The target is aspartate 1-decarboxylase: MQRIMLRAKLHRVTVTEADLHYEGSCGIDEDLLDAAGMREFERIELYNVTNGERFDTYIIKAARGSGAISLNGAAARRAQVGDLLIICTYGPMSEEQSAAHKPQVVLVDDANRVKEIRKFPA

The starting binder is a nanobody: ELQLVESGGGLVQAGGSLTVSCAASGRIFNLRAMGWSRQAPGKERELVAVIFRLGVIRYADTVKGRFTISRDNAKNTLYLQMNSLKPEDTAMYYCAAITRGHEEFNYWGQGTQVTVSG

Modelled complex:
Amino acid sequence: MQRIMLRAKLHRVTVTEADLHYEGSCGIDEDLLDAAGMREFERIELYNVTNGERFDTYIIKAARGSGAISLNGAAARRAQVGDLLIICTYGPMSEEQSAAHKPQVVLVDDANRVKEIRKFPA
Amino acid sequence: ELQLVESGGGLVQAGGSLTVSCAASGRIFNLRAMGWSRQAPGKERELVAVIFRLGVIRYADTVKGRFTISRDNAKNTLYLQMNSLKPEDTAMYYCAAITRGHEEFNYWGQGTQVTVSG
């Protein structure tokens, strides 16, 4: 039996750009992707802490070190620049994997720089 | 087509200040971001500062508090004011831009050399 488990989370990242006129995606600074173990084109669930919207899209790599969190296309309707997002990946795990699983949580500063990488329980 | 031309580089003493400029011309309407990257000999290029279309500014930790990025829209010119310069700031400084449809820098200037001595 497979369980759908939280794999990784970017916690309270700040939106830096919203562009209705580009293909739907979320651009994420490659430093954040590395820290979270997320990959380009991976499906993500996004939770807007500021306004309560919940939506999904896929990742596009954004300039390393830029602090970029960009929402493109329809996703741009769900947030404004300055909003705080929780960005999660989920995936199937076997019973054995899920029993030992510790999701990776990336905490950031106000410029979307990695502050801490946390595994639960720490 | 977008063209980026840097100027203002030079030799400066440690603790000094310098401003580098980037003149943008051509198709400037589609910019998502402009920024400065630098590359020291034998090192990889690193992002120094970026200004996004809607006004968000980000700095590398190594320059935060010492460097200021700004843009003069009337002149289509990007600036980097560098204060309290250190020998480790010595590098070729490149102006760069991200155009709509991209998430990474896809236009680059030819660079201006900044050398910090002492």

The target site combines acidic residues (Glu17, Asp19, Glu30), small or nonpolar ones (Gly27, Ile60, Ala62, Ala68, Val81) and polar ones (Thr16, Ser66, Ser70, Asn72). The binder meets it mainly through its three CDR loops. Numbering runs sequentially along each chain, without an antibody scheme.

Every structure and change in binding here is predicted, not measured. Each variant is built on and compared with the working design, the best so far.

## Positions 52 and 103

For binding, is p.Phe52Tyr + p.Glu103Asp an upgrade or a downgrade?

Result: A large predicted downgrade. Binder Phe52 originally rests on target Thr16 and Ala68, while binder Glu103 hydrogen-bonds to target Ser70 and Asn72. The variant cannot be placed reliably, and neither edit can be blamed alone.

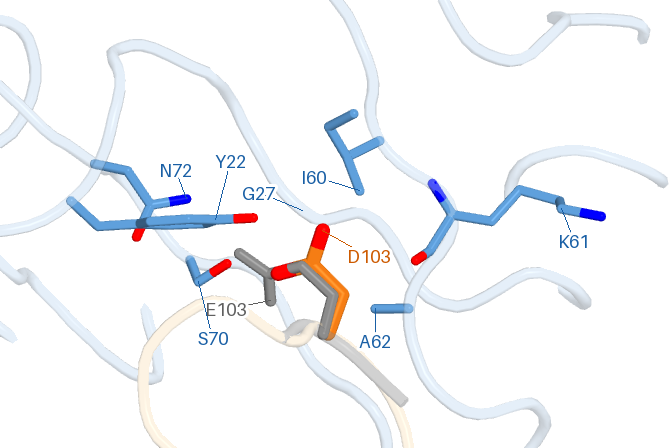
The p.Glu103Asp edit, overlaid on the earlier pose, with the old side chain gray, the new orange, and target residues including Ile60, Ser70 and Asn72 blue. These views use one predicted model apiece and draw its polar contacts as dashes; some don't hold up in repeat predictions, and the text doesn't count them.

## Position 103

How does p.Glu103Phe rate for binding?

Result: Beneficial, the prediction says. This CDR3 residue gives up hydrogen bonds to target Ser70 and Asn72 but lies against Gly27, Ile60, Ala62 and Asn72, keeping its backbone bond to Ala63. A ring probably suits this largely nonpolar patch better than a charge. The edit is carried forward.

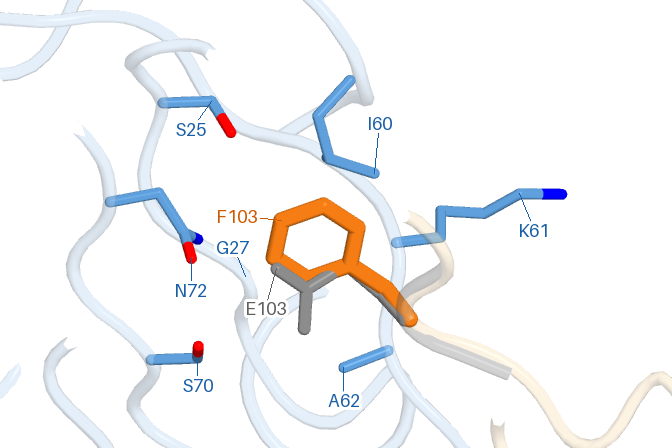
The p.Glu103Phe edit beside target Gly27, Ile60, Ala62 and Asn72.

## Position 54

Is p.Leu54Ile favourable or unfavourable for binding?

Result: Strongly unfavourable, as modelled. The CDR2 leucine only grazes target Val81, and the isoleucine variant has no dependable pose. So slight a contact does not explain the loss.

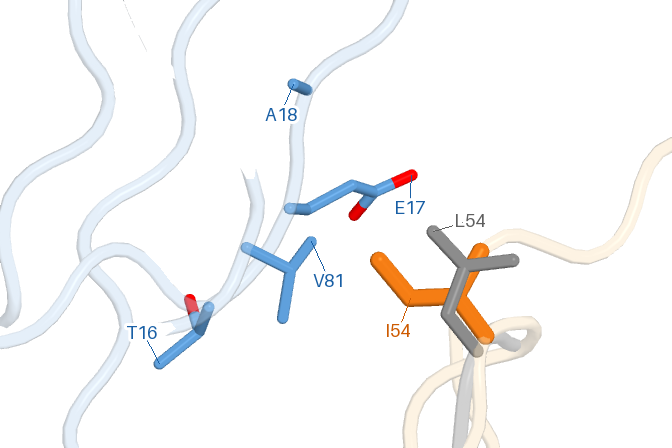
The p.Leu54Ile edit near target Ala18 and Val81.

## Position 98

Does p.Ile98Arg strengthen or weaken the complex?

Result: It greatly weakens the predicted complex. Binder Ile98, in CDR3, hardly reaches target Ala63. With arginine the binder's placement is uncertain, leaving the cause unclear.

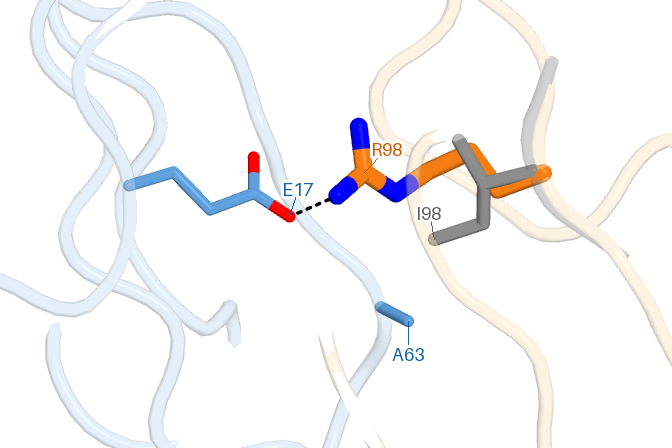
The p.Ile98Arg edit with target Glu17 and Ala63.

## Position 104

If we make p.Glu104Gln, do we lose affinity?

Result: No, predicted affinity rises. The CDR3 glutamate sits near target Glu30, acid against acid. Neutral glutamine hydrogen-bonds to that residue and to the target's Lys61 backbone, plausibly turning repulsion into attraction. The edit joins the working design.

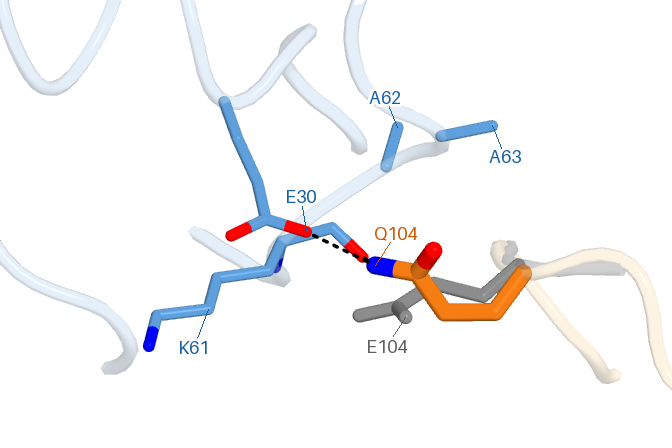
The p.Glu104Gln edit beside target Glu30, Lys61 and Ala62.

## Position 52

Does p.Phe52Leu cost us anything in binding?

Result: Yes, much predicted binding is lost. The CDR2 ring spans target Thr16 and Ala68, whereas leucine reaches only Thr16. Being hydrophobic is apparently not enough without the ring's breadth.

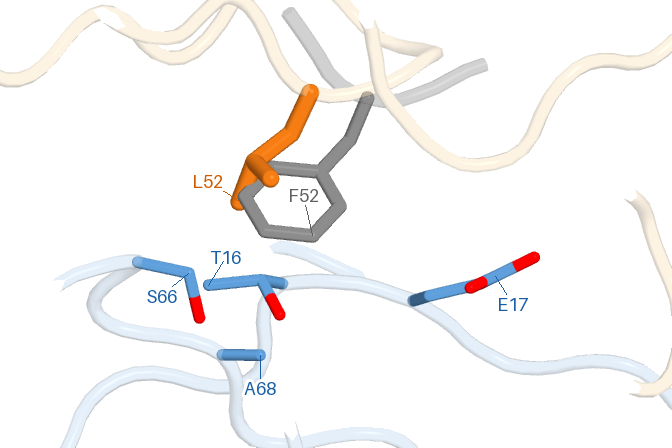
The p.Phe52Leu edit with target Thr16 and Ala68.

## Positions 31 and 32

Is p.Leu31Ile + p.Arg32Lys a binding upgrade or downgrade?

Result: Neither; a predicted sideways move. In CDR1, position 31 makes no lasting target contact either way. Lysine stays against target Glu17 but drops arginine's links to target Asp19, Ser70 and Asn72. Keeping the positive charge may suffice.

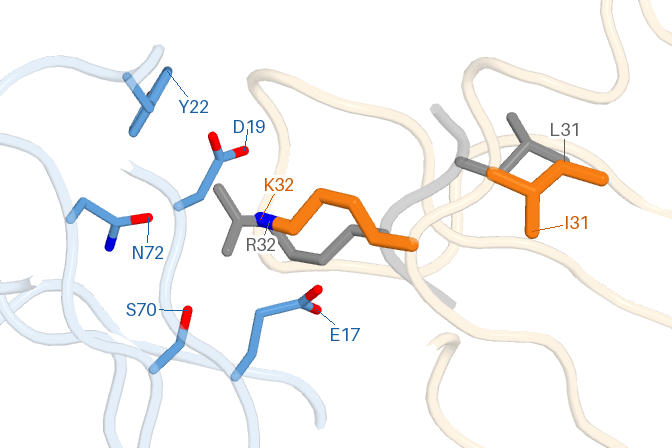
The p.Leu31Ile + p.Arg32Lys edits with target Glu17, Asp19 and Asn72.

## Position 54

How should we rate p.Leu54Asp for binding?

Result: Harmful, by prediction. Aspartate touches target Val81 as leucine does, but may be unwelcome near acidic target Glu17. Binder Arg32 also loses its hydrogen bond to target Ser70.

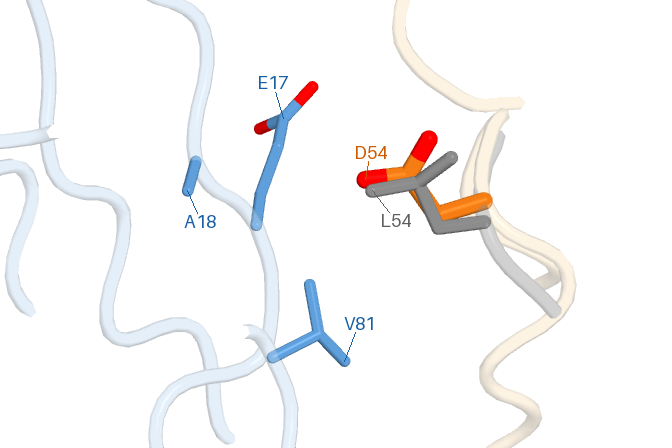
The p.Leu54Asp edit near target Glu17 and Val81.

## Position 54

Is p.Leu54Arg favourable or unfavourable for binding?

Result: Neither; it is computed to be neutral. Arginine preserves the contact with target Val81, so this position seems able to accommodate a long, positive side chain. The working design keeps leucine.

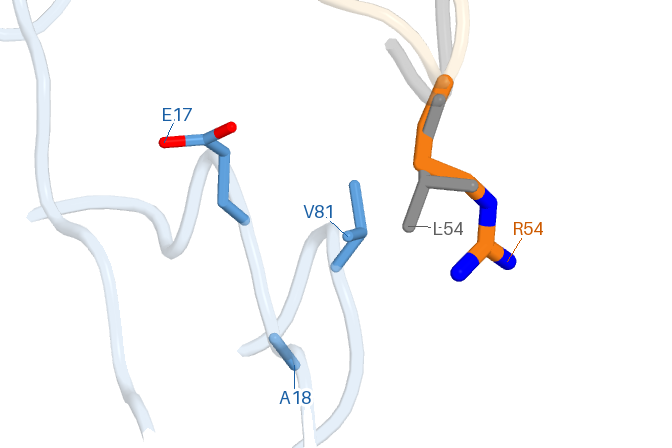
The p.Leu54Arg edit near target Glu17 and Val81.

## Position 52

Does p.Phe52Asn strengthen or weaken the complex?

Result: It sharply weakens the modelled complex. Packing against target Thr16 and Ala68 gives way to glancing contact with Thr16 and Ser66. A small amide probably cannot cover the ring's footprint.

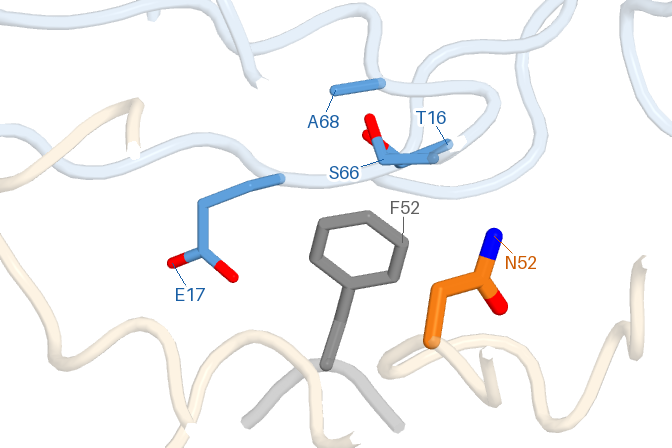
The p.Phe52Asn edit with target Thr16, Ser66 and Ala68.

## Positions 28 and 54

Do we lose affinity with p.Ile28Thr + p.Leu54Ala?

Result: No, we gain predicted affinity. Binder position 28 has no stable target contact before or after, and alanine meets target Val81 as leucine does. The contacts do not explain the gain, and neither edit can claim it alone. Both are carried forward.

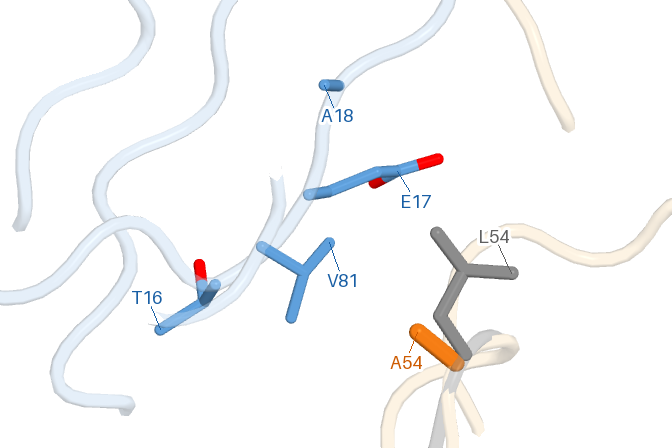
The p.Leu54Ala edit near target Ala18 and Val81.

## Position 103

Does p.Phe103Asn cost us any binding?

Result: Yes, predicted binding falls. Asparagine holds on to target Ile60, Ala62 and the Ala63 backbone, but loses the ring's contacts with Gly27, Ser70 and Asn72. It likely fills too little of the patch.

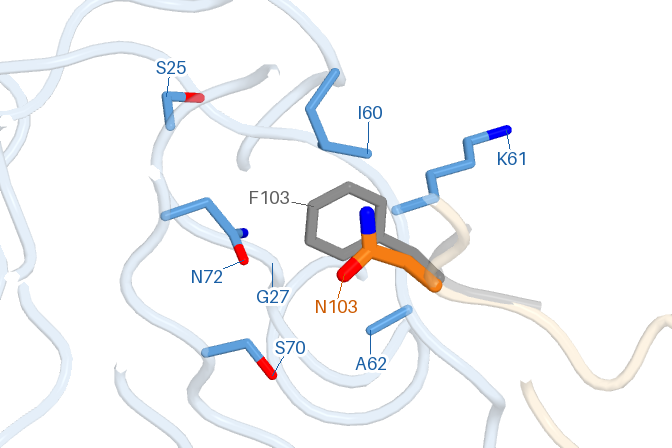
The p.Phe103Asn edit beside target Gly27, Ile60 and Ala62.

## Position 58

For binding, is p.Arg58Val an upgrade or a downgrade?

Result: Neither, in the model. Valine still packs against target Ser66 and Ala111. The hydrogen bond to the latter's backbone disappears, as do links from binder Tyr59 and Asp61 to target Arg113, suggesting these add little. Arginine stays.

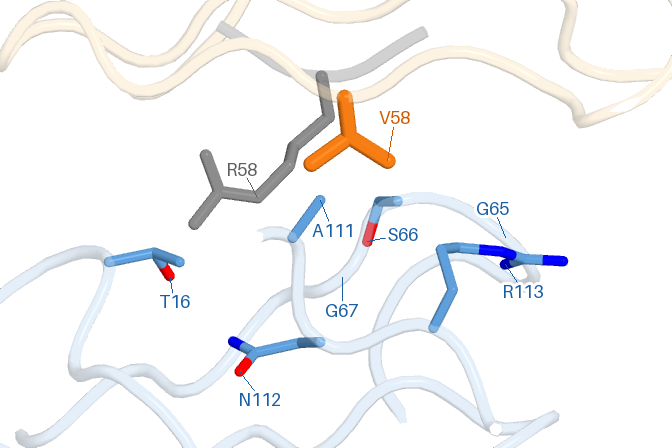
The p.Arg58Val edit with target Ser66, Ala111 and Arg113.

## Position 104

How does p.Gln104Glu rate for binding?

Result: It is expected to be harmful. Hydrogen bonds to target Glu30 and Lys61 vanish and the two acids are neighbours again, supporting the idea of repulsion.

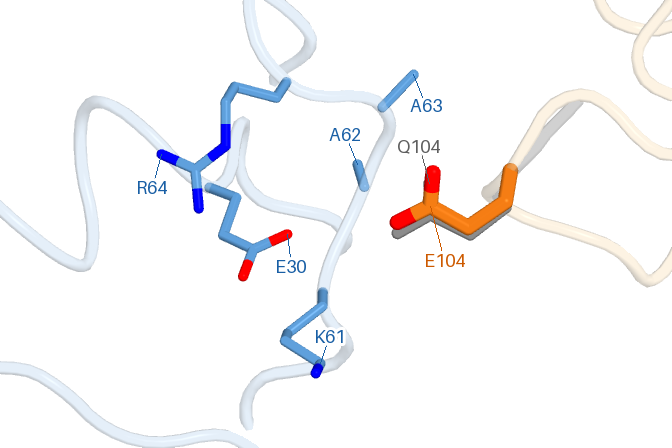
The p.Gln104Glu edit beside target Glu30 and Lys61.

## Position 52

On the present working design, is p.Phe52Asn favourable or unfavourable?

Result: Very unfavourable for predicted binding. Of the ring's target partners, Thr16, Ser66 and Ala68, only Thr16 remains. A new salt bridge from binder Arg58 to target Asp29 evidently fails to compensate.

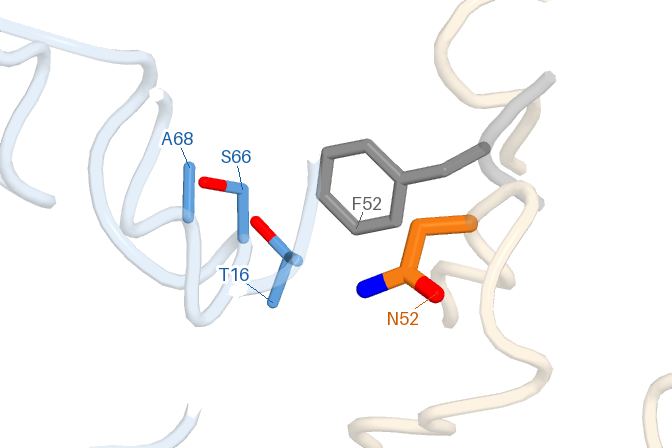
The p.Phe52Asn edit beside target Thr16, Ser66 and Ala68.

## Position 32

Does p.Arg32Tyr strengthen or weaken the complex?

Result: It weakens the computed complex. Arginine forms a salt bridge with target Glu17 and hydrogen bonds with Ser70 and Asn72. Tyrosine trades these for a hydrogen bond to target Asp19. Since the lysine variant holds up, the missing charge may matter most.

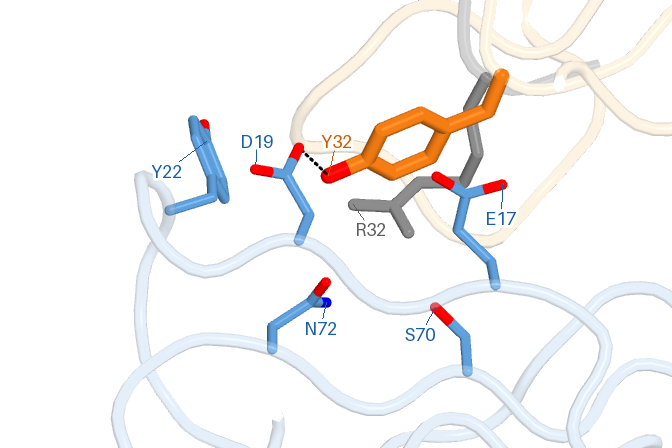
The p.Arg32Tyr edit with target Glu17, Asp19, Ser70 and Asn72.

## Positions 101 and 105

If we make p.Gly101Pro + p.Phe105Tyr, do we lose affinity?

Result: Yes, predicted affinity falls. Proline loses glycine's faint contact with target Tyr22, while either ring rests on target Ala63. Proline might strain CDR3, but the two effects cannot be separated.

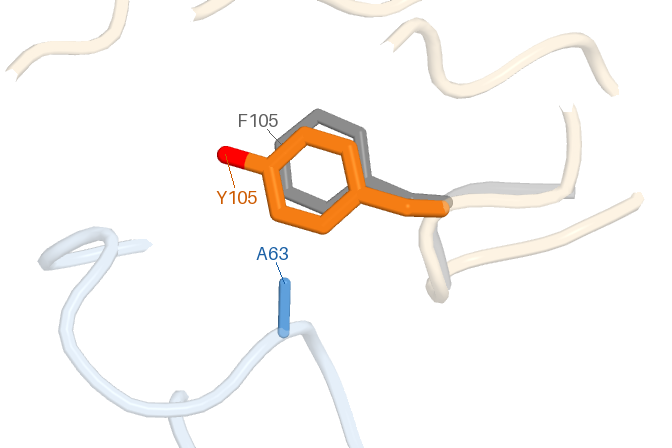
The p.Phe105Tyr edit beside target Ala63.

## Position 103

Does p.Phe103Val cost us anything in binding?

Result: Yes, the predicted loss is large. Like asparagine, valine keeps target Ile60 and Ala62 but misses Gly27, Ser70 and Asn72. Valine is nonpolar, so reach and shape appear to matter alongside polarity.

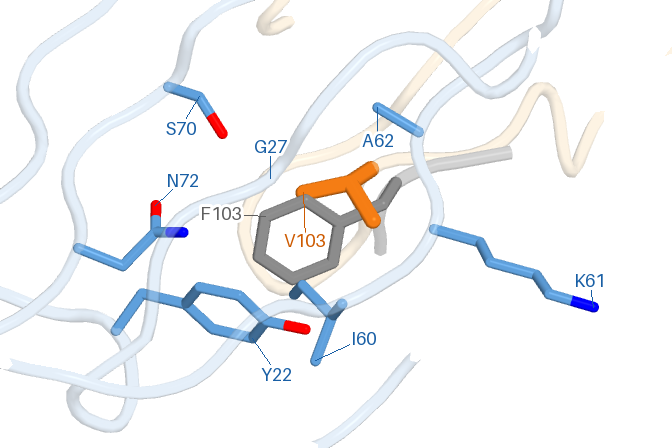
The p.Phe103Val edit with target Gly27, Ile60, Ala62 and Asn72.

## Position 31

Is p.Leu31Ile alone a binding upgrade or downgrade?

Result: Neither; predicted binding holds. That fits a position where neither side chain steadily touches the target. The edit is not kept.

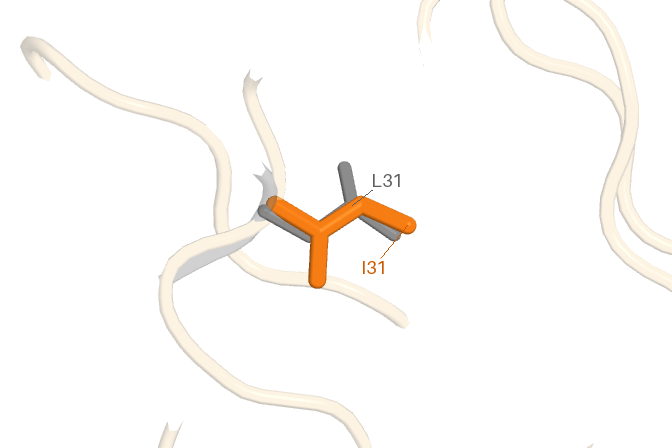
The p.Leu31Ile edit, with no target residue close enough to draw.

## What this target wants

The best design carries p.Ile28Thr + p.Leu54Ala + p.Glu103Phe + p.Glu104Gln. Its interface is confidently modelled, and it is predicted to bind far better than the start.

Its sequence: ELQLVESGGGLVQAGGSLTVSCAASGRTFNLRAMGWSRQAPGKERELVAVIFRAGVIRYADTVKGRFTISRDNAKNTLYLQMNSLKPEDTAMYYCAAITRGHFQFNYWGQGTQVTVSG

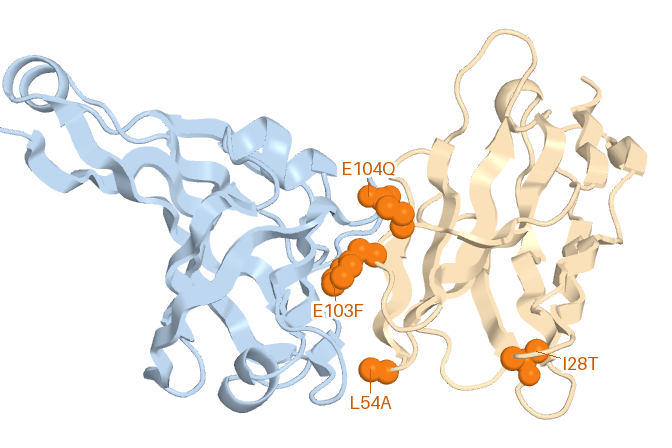
The final complex, with the target pale blue, the binder pale orange and side chains that differ from the start as orange spheres.

The predictions favour two phenylalanines on the binder. One, at 52, covers target Thr16, Ser66 and Ala68. The other, at 103, spans target Gly27, Ile60, Ala62, Ser70 and Asn72. Every smaller replacement tried does worse, whether polar or nonpolar.

Around these rings, they favour respecting the target's acids: a neutral amide at binder 104 facing target Glu30, and a positive side chain at binder 32 near target Glu17 and Asp19. Binder 54 does best as alanine, though that is tested only alongside threonine at 28, and it tolerates leucine or arginine. Binder positions 31 and 58 accept the substitutions tried.

On the binder, the predictions argue against acids at 54 and 104, isoleucine at 54, arginine at 98, tyrosine at 32, and shrinking the ring at either 52 or 103.